Editing an antibody against EPIC2B

EPIC2B is a cystatin-like cysteine protease inhibitor from the Peronosporaceae, a family of plant pathogens. The site considered here spans several of its strands and loops, and the binder is an antibody Fv with a heavy chain (HC) and a light chain (LC).

Target sequence: MSFLRPTLALLAVTALVTTSAQLNGYSKKEVTPEDTELLQKAQSNVSAYNSDVTSRICYLKVDSLETQVVSGENYKFHVSGCSVNSDKELGGCANQNCESSKYDIVIYSQSWTNTLKVTSITPAN

Starting design: VH: QVQLVQSGAEVKKPGSSVKVSCKASGYSIINYDIHWVRQAPGQGLEWIGVIIAVIDEPAYNQKFKGRATITADKSTSTAYMELSSLRSEDTAVYYCARSPSERQEPALGLDVWGQGTLVTVSS VL: QIQLTQSPSSLSASVGDRVTITCSASSSVSYMYWYQQKPGKAPKAWIYKTSNLISGVPSRFSGSGSGTDYTLTISSLQPEDFATYYCQQYSDSTWTFGGGTKVEIK

In silico complex, binder last:
Amino acid sequence: MSFLRPTLALLAVTALVTTSAQLNGYSKKEVTPEDTELLQKAQSNVSAYNSDVTSRICYLKVDSLETQVVSGENYKFHVSGCSVNSDKELGGCANQNCESSKYDIVIYSQSWTNTLKVTSITPAN
Amino acid sequence: QVQLVQSGAEVKKPGSSVKVSCKASGYSIINYDIHWVRQAPGQGLEWIGVIIAVIDEPAYNQKFKGRATITADKSTSTAYMELSSLRSEDTAVYYCARSPSERQEPALGLDVWGQGTLVTVSS
Amino acid sequence: QIQLTQSPSSLSASVGDRVTITCSASSSVSYMYWYQQKPGKAPKAWIYKTSNLISGVPSRFSGSGSGTDYTLTISSLQPEDFATYYCQQYSDSTWTFGGGTKVEIK
């Protein structure tokens, strides 16, 4: 005589969530210290800029971030920042009281080729 | 169907240049990079460089600096590799091959290859 | 840049034999990739990220290793496995291939 008992394994279920990066669309992302480190590394370094990127800004704060998966990853940072006249002033603003505007900064990153490029800086709003 | 189709074989004199084309079809070229790899007769594989088509950015094996130029035309889904100042040692089959994003699963390496283009450099 | 040394450069083996090909890196790499090339054909992706078989690769193939030392193993060699096998890495952002191992069937 055997008793069939329902197992209460339902109470111990751990859901494994596997997420694939979304291809070709931008998705909102919470800004992490790793993301701000990537922004600083690329945006403060004029040698990382594509030749057609002529805007020179410093950023005061990151308002939001979107990412897009392509052959690497595009990071679109929505920032508040200021125009600067020198490559030495790129990165975080030294003058916190500068006259700020909104900018979109797009950074391409790929580890296969060790590529980190600022591909656009455009006014927003 | 995903494929890479290369231009035909070429015979070149020393000191000239060659430009090999690689037409991609069956996928969006902003999702993959195009690499160039060569193989001299009876020899192994040698990486020349890559074009990151989405940002129009090449990267090169240091050995080929100053001689190789890798480009892409997104409107025709075609990558190009030009090698200048040709020498007899440049006689090889030249392949294009694509790589997916590391963030794509699975990250397959050089997953699709062109058929190869024989470039012969002789007097 | 990181160099890859494959061993042996060539081998002859009988159908059914176990074959092991090694790939040694001059400094540590994160992953090893393997390609199969038959005479007159383009290489094919074979093993990705050290141990994962490309779809359609027979289960008699396996890859393993870490750090500087990596292997490709064929557990029971078949006539269709006649090819040259190349290892490849990109950890230093230069895509480097090993010299290849030619496998001949007796």

On the target, the strands contribute Glu73, Tyr108, Gln110 and Lys117, among others, while the loops include Asn24, Val70, Ser71, Trp112 and Thr113. Binder residues are always marked HC or LC, and numbering runs sequentially along each chain, not by an antibody scheme. Every structure and binding outcome here is computed, not measured. Each mutant is made from, and compared with, the best design so far, called the parent sequence.

Does changing HC isoleucine 55 to leucine and HC proline 100 to tryptophan help or harm binding?

Prediction: Neither, really, and the parent sequence stays. In CDR-H2, HC Leu55 keeps the contact with Tyr108 and adds Lys117. In CDR-H3, HC Trp100 rests against Val70 and Ser71, where proline had no regular partner. Other contacts form too, but hydrogen bonds from HC Ile30 to Ser71 and HC Asn31 to Asn24 disappear, so gains and losses may cancel.

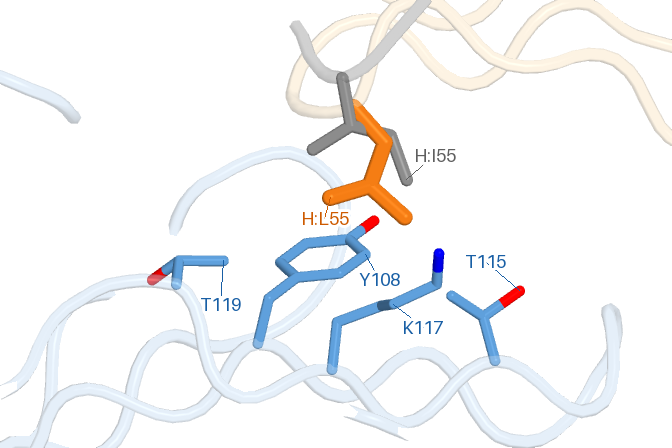
HC isoleucine 55 to leucine in the mutant's pose, with the old side chain gray, the new one orange, and target Tyr108, Thr115, Lys117 and Thr119 blue. These views use one predicted model apiece and draw its polar contacts as dashes; a bond that most other predictions lack is treated as absent in the text.

Is complex formation favored or disfavored by HC isoleucine 52 to histidine plus HC arginine 103 to asparagine?

Prediction: Disfavored. HC Ile52 in CDR-H2 nestles against Tyr108, Gln110, Thr113 and Thr115, while HC Arg103 in CDR-H3 forms a salt bridge with Glu73. The mutant cannot be placed reliably on the target. Poorer packing, the missing positive charge or both could be responsible.

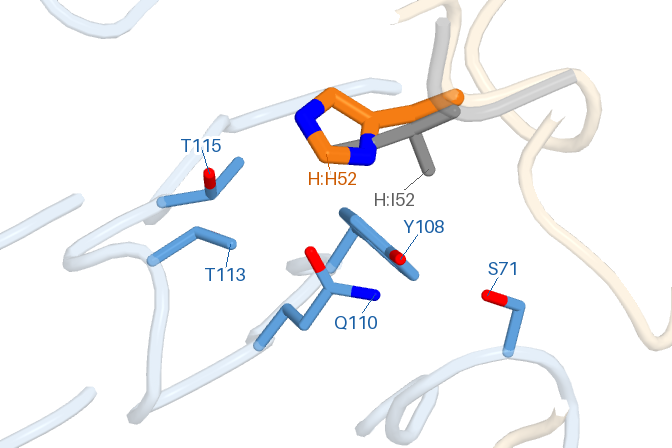
HC isoleucine 52 to histidine, beside target Tyr108, Gln110, Thr113 and Thr115.

Does HC tyrosine 32 to phenylalanine, together with HC aspartate 33 to proline, strengthen binding?

Prediction: No, binding gets weaker. In CDR-H1, HC Tyr32 only grazes Ser71, but HC Asp33 hydrogen-bonds to Ser71 and Gln110. The mutant's pose is uncertain. Proline cannot supply those side-chain bonds, which makes it a suspect, although the two edits are not separated.

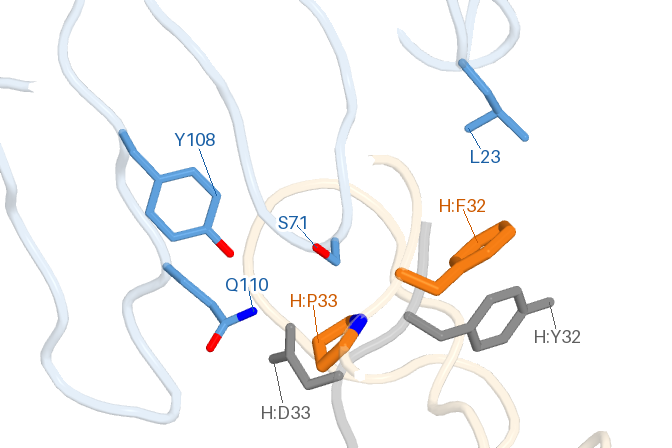
HC tyrosine 32 to phenylalanine and HC aspartate 33 to proline, with target Ser71 and Gln110.

Is there any binding benefit from HC glutamine 104 to serine?

Prediction: None, it is a liability. This CDR-H3 glutamine has no lasting contact with the target, and the mutant has no dependable pose. The contacts do not explain the loss.

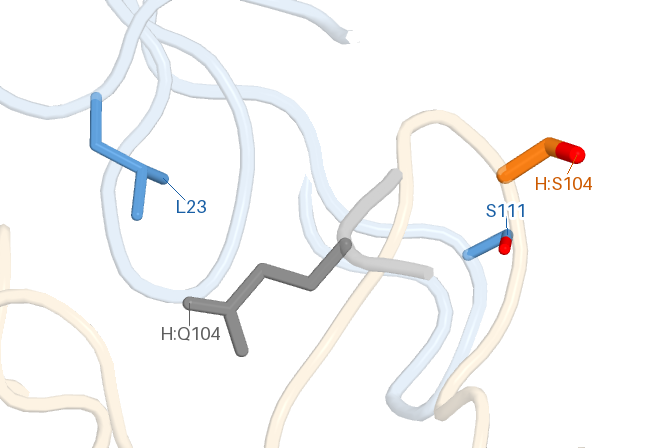
HC glutamine 104 to serine, overlaid on the parent pose with target Leu23 and Ser111.

Where does HC glutamine 104 to serine plus HC glutamate 105 to arginine belong: stronger binder, weaker binder or no change?

Prediction: Weaker binder. Neither original CDR-H3 residue consistently touches the target, and the new contacts are unclear. The serine edit is already unfavorable alone, so the charge reversal cannot be singled out.

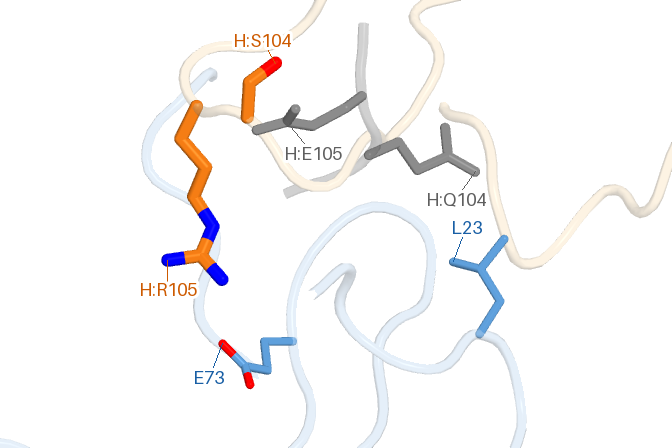
HC glutamine 104 to serine and HC glutamate 105 to arginine, overlaid on the parent pose with target Leu23 and Glu73.

Would HC alanine 107 to proline strengthen the binder's grip?

Prediction: No, it weakens the grip. The alanine has no persistent target partner, and the mutant's placement is unresolved. Proline restricts the backbone, so it may exclude a useful shape of CDR-H3.

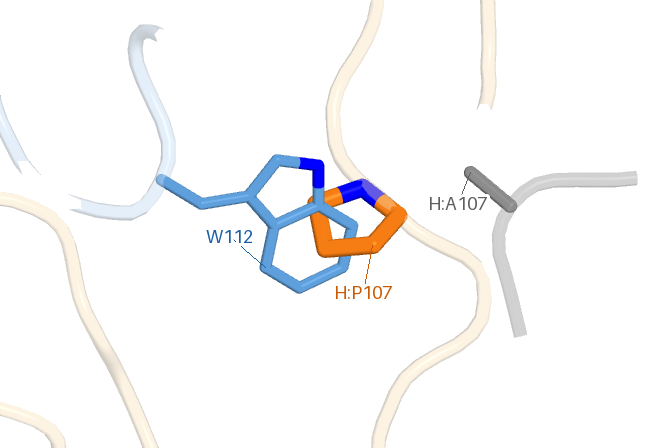
HC alanine 107 to proline, overlaid on the parent pose with target Trp112.

Do HC aspartate 33 to asparagine and HC serine 99 to threonine help or harm binding?

Prediction: They harm it. No reliable pose emerges. Asparagine is about the size of aspartate but trades a charged group for an amide, which may suit Ser71 and Gln110 less well. HC Ser99 in CDR-H3 makes no regular target contact, though extra bulk there could also matter.

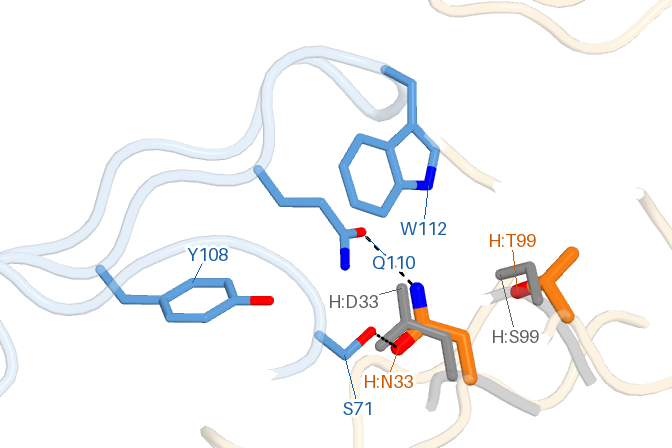
HC aspartate 33 to asparagine and HC serine 99 to threonine, with target Ser71, Gln110 and Trp112.

Do LC tyrosine 90 to tryptophan and LC serine 93 to aspartate favor or disfavor complex formation?

Prediction: They disfavor it. In CDR-L3, LC Tyr90 lies against Trp112, and LC Ser93 against Thr113 and Asn114. A larger ring or a new charge may fit this target loop poorly, but the mutant's geometry is too uncertain to tell.

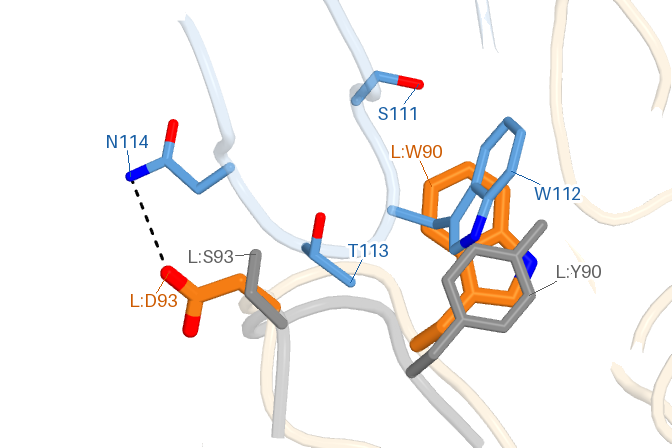
LC tyrosine 90 to tryptophan and LC serine 93 to aspartate, with target Trp112, Thr113 and Asn114.

Does HC glutamate 102 to aspartate strengthen binding?

Prediction: No, binding gets weaker. This CDR-H3 glutamate merely brushes Trp112, and aspartate keeps its charge on a shorter side chain. With the mutant's position in doubt, the contacts offer no clear reason.

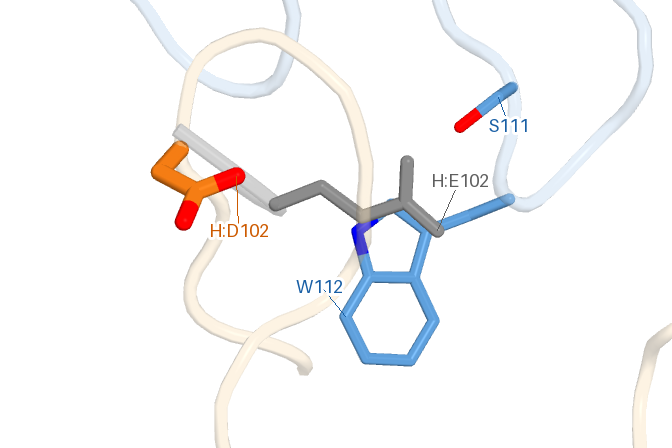
HC glutamate 102 to aspartate, overlaid on the parent pose with target Ser111 and Trp112.

Does binding gain anything from HC isoleucine 30 to tyrosine?

Prediction: No, the edit is a liability. HC Ile30 in CDR-H1 sits against Val70 and shares a backbone hydrogen bond with Ser71. The mutant has no well-defined pose. Perhaps the larger ring cannot fit beside Val70 without displacing that backbone.

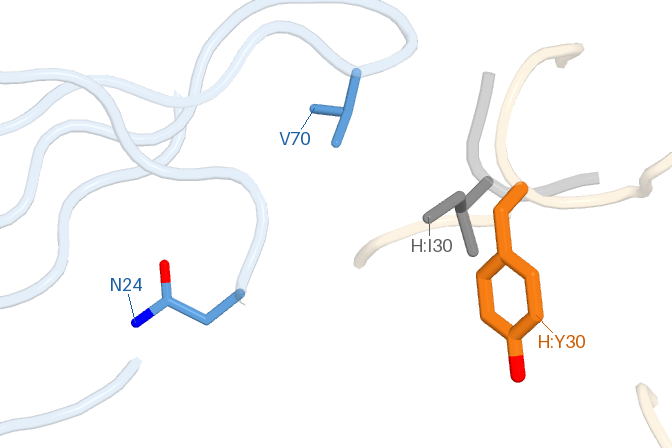
HC isoleucine 30 to tyrosine, with target Asn24 and Val70.

Which bin fits HC glutamate 57 to aspartate plus HC glycine 109 to isoleucine: stronger binder, weaker binder or no change?

Prediction: Stronger binder, and both edits enter the parent sequence. In CDR-H2, the shorter HC Asp57 keeps the salt bridge to Lys117 but gives up glutamate's packing against it. HC position 109, in CDR-H3, has no sustained target contact before or after. The pose shifts, HC Leu108 meets Trp112, and LC Ser93 hydrogen-bonds to the Thr113 backbone. This reseating may explain the gain, but neither edit can take the credit alone.

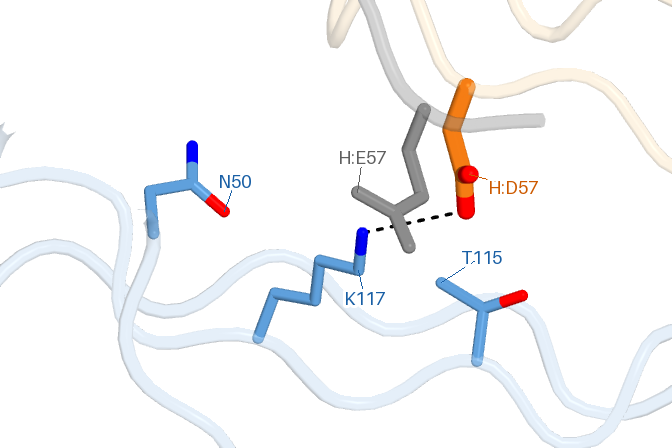
HC glutamate 57 to aspartate, with target Asn50, Thr115 and Lys117.

Would HC aspartate 33 to asparagine and HC isoleucine 52 to valine tighten the grip?

Prediction: No, they weaken it greatly. In the updated parent sequence, HC Asp33 still bonds to Ser71 and Gln110, and HC Ile52 touches Tyr108, Gln110 and Thr113. The mutant cannot be positioned with confidence. Both edits look conservative, yet they may erode polar contacts and packing on the same patch.

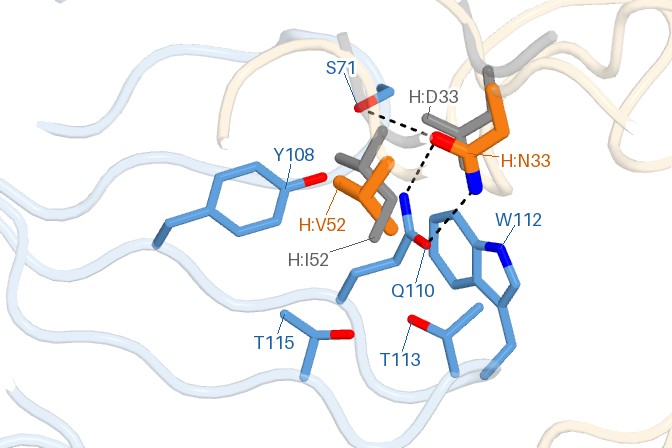
HC aspartate 33 to asparagine and HC isoleucine 52 to valine, with target Ser71, Tyr108, Gln110 and Thr113.

Is binding helped or harmed by HC aspartate 33 to proline with HC glutamine 104 to serine?

Prediction: Harmed, severely. Proline removes the group that bonds to Ser71 and Gln110, whereas HC Gln104 only skims Leu23 and Val70. The new pose is unclear. Lost hydrogen bonds are a plausible cause, but the serine edit also carries a predicted cost in the starting design.

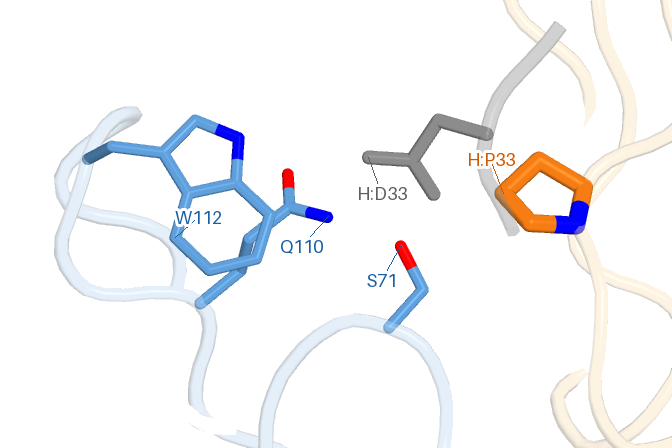
HC aspartate 33 to proline, with target Ser71, Gln110 and Trp112.

Is the complex favored or disfavored by HC isoleucine 52 to threonine and LC tryptophan 95 to aspartate?

Prediction: Strongly disfavored. Threonine brings a smaller, polar side chain to the position facing Tyr108, and aspartate replaces a CDR-L3 ring that leans on Trp112. There is no trustworthy pose to inspect, but both edits probably sacrifice hydrophobic packing.

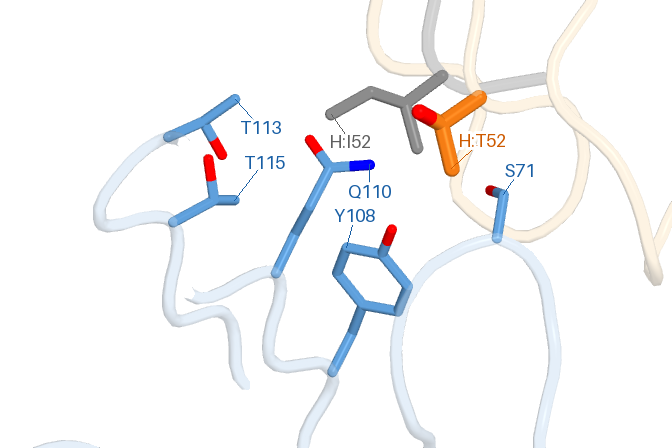
HC isoleucine 52 to threonine, with target Tyr108, Gln110 and Thr113.

Do HC isoleucine 52 to aspartate and HC glutamate 102 to threonine strengthen binding?

Prediction: No, it gets far weaker. HC Ile52 offers Tyr108 a nonpolar surface, and HC Glu102 hydrogen-bonds to Ser111 in this parent sequence. The mutant's contacts cannot be assigned. Burying a charge beside Tyr108 would likely be costly, and the threonine may contribute as well.

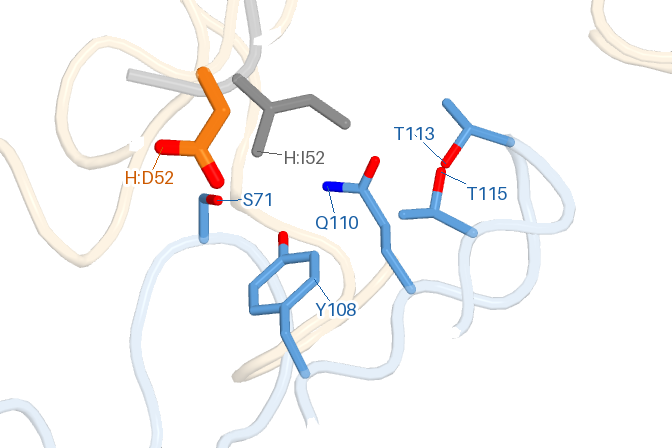
HC isoleucine 52 to aspartate, overlaid on the parent pose with target Tyr108, Gln110 and Thr113.

Is there any binding benefit from HC glutamate 105 to glycine?

Prediction: Yes, a large one, and the edit joins the parent sequence. HC Glu105 touches Phe3 before the edit, while glycine has no regular target contact. The pose shifts again, bringing HC Ile55 against Lys117, HC Ser101 against Trp112 and HC Arg103 against Val69. In exchange, LC Tyr90 leaves Trp112, and the hydrogen bonds from HC Glu102 to Ser111 and LC Ser93 to Thr113 go. Glycine's flexibility, or the removal of a charged side chain, may let CDR-H3 settle more favorably.

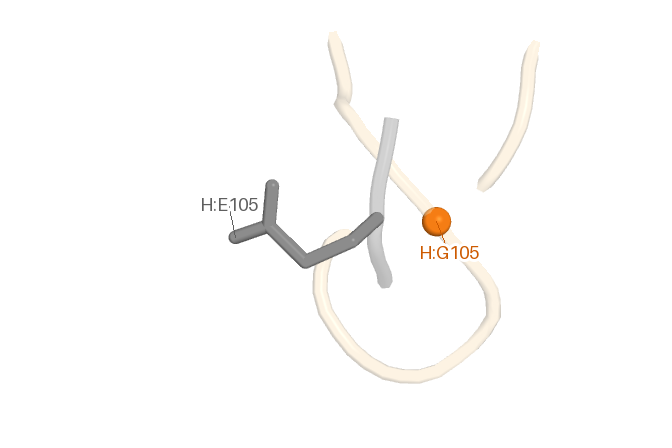
HC glutamate 105 to glycine, overlaid in the mutant's pose, with no target residue near enough to draw.

Does HC tyrosine 32 to glutamine give a stronger binder, a weaker binder or no change?

Prediction: A weaker binder. Either side chain only grazes Ser71, but neighboring contacts suffer: HC Ile30 loses its packing with Val70, HC Asn31 its hydrogen bond to Asn24, and HC Ser101 its packing with Ser71. The tyrosine may help hold those residues in place.

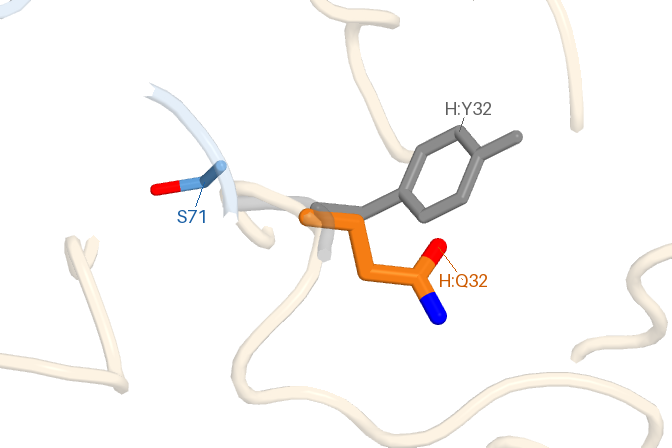
HC tyrosine 32 to glutamine, with target Ser71.

The best design overall carries HC glutamate 57 to aspartate, HC glutamate 105 to glycine and HC glycine 109 to isoleucine. It is predicted to bind far better than the starting design, with moderate confidence in the modelled interface.

Final design: VH: QVQLVQSGAEVKKPGSSVKVSCKASGYSIINYDIHWVRQAPGQGLEWIGVIIAVIDDPAYNQKFKGRATITADKSTSTAYMELSSLRSEDTAVYYCARSPSERQGPALILDVWGQGTLVTVSS VL: QIQLTQSPSSLSASVGDRVTITCSASSSVSYMYWYQQKPGKAPKAWIYKTSNLISGVPSRFSGSGSGTDYTLTISSLQPEDFATYYCQQYSDSTWTFGGGTKVEIK

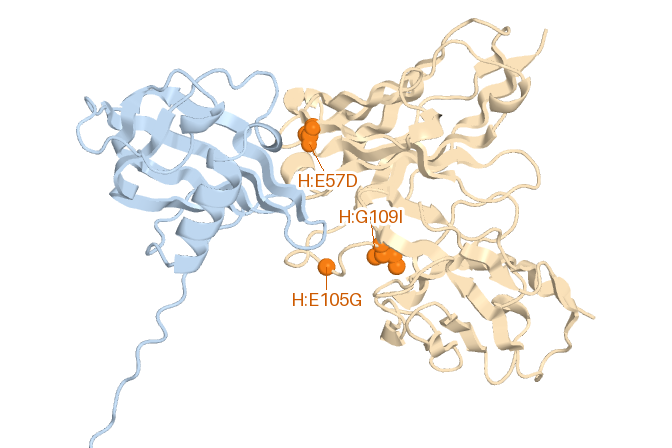
The final complex, with the target pale blue, the binder pale orange and the side chains that differ from the start as orange spheres.

So what does EPIC2B want from a binder? Around Val70, Ser71 and Gln110, the predictions favor keeping CDR-H1 intact: aliphatic HC Ile30 for packing, HC Asp33 for hydrogen bonds, HC Asn31 reaching Asn24, and HC Tyr32 as a likely support. At Tyr108 they favor the branched hydrophobic side chains of HC Ile52, HC Val54 and HC Ile55. Opposite charges pair HC Asp57 with Lys117 and HC Arg103 with Glu73. In the final model, Trp112 is cradled by HC Ser101, HC Glu102, HC Ala107 and HC Leu108, while LC Tyr90 touches Thr113 and bonds to its backbone. Away from direct contact, glycine is favored at HC position 105.

The predictions argue against tyrosine at HC position 30, glutamine at HC 32, aspartate at HC 102, serine at HC 104 and proline at HC 107. Every mutant replacing HC Asp33 or HC Ile52, or editing CDR-L3, is also predicted to bind less well, though each carries two edits. Overall, they favor preserving the polar and hydrophobic anchors and judging any loop edit by how the whole interface responds, since even a residue that hardly meets the target can matter.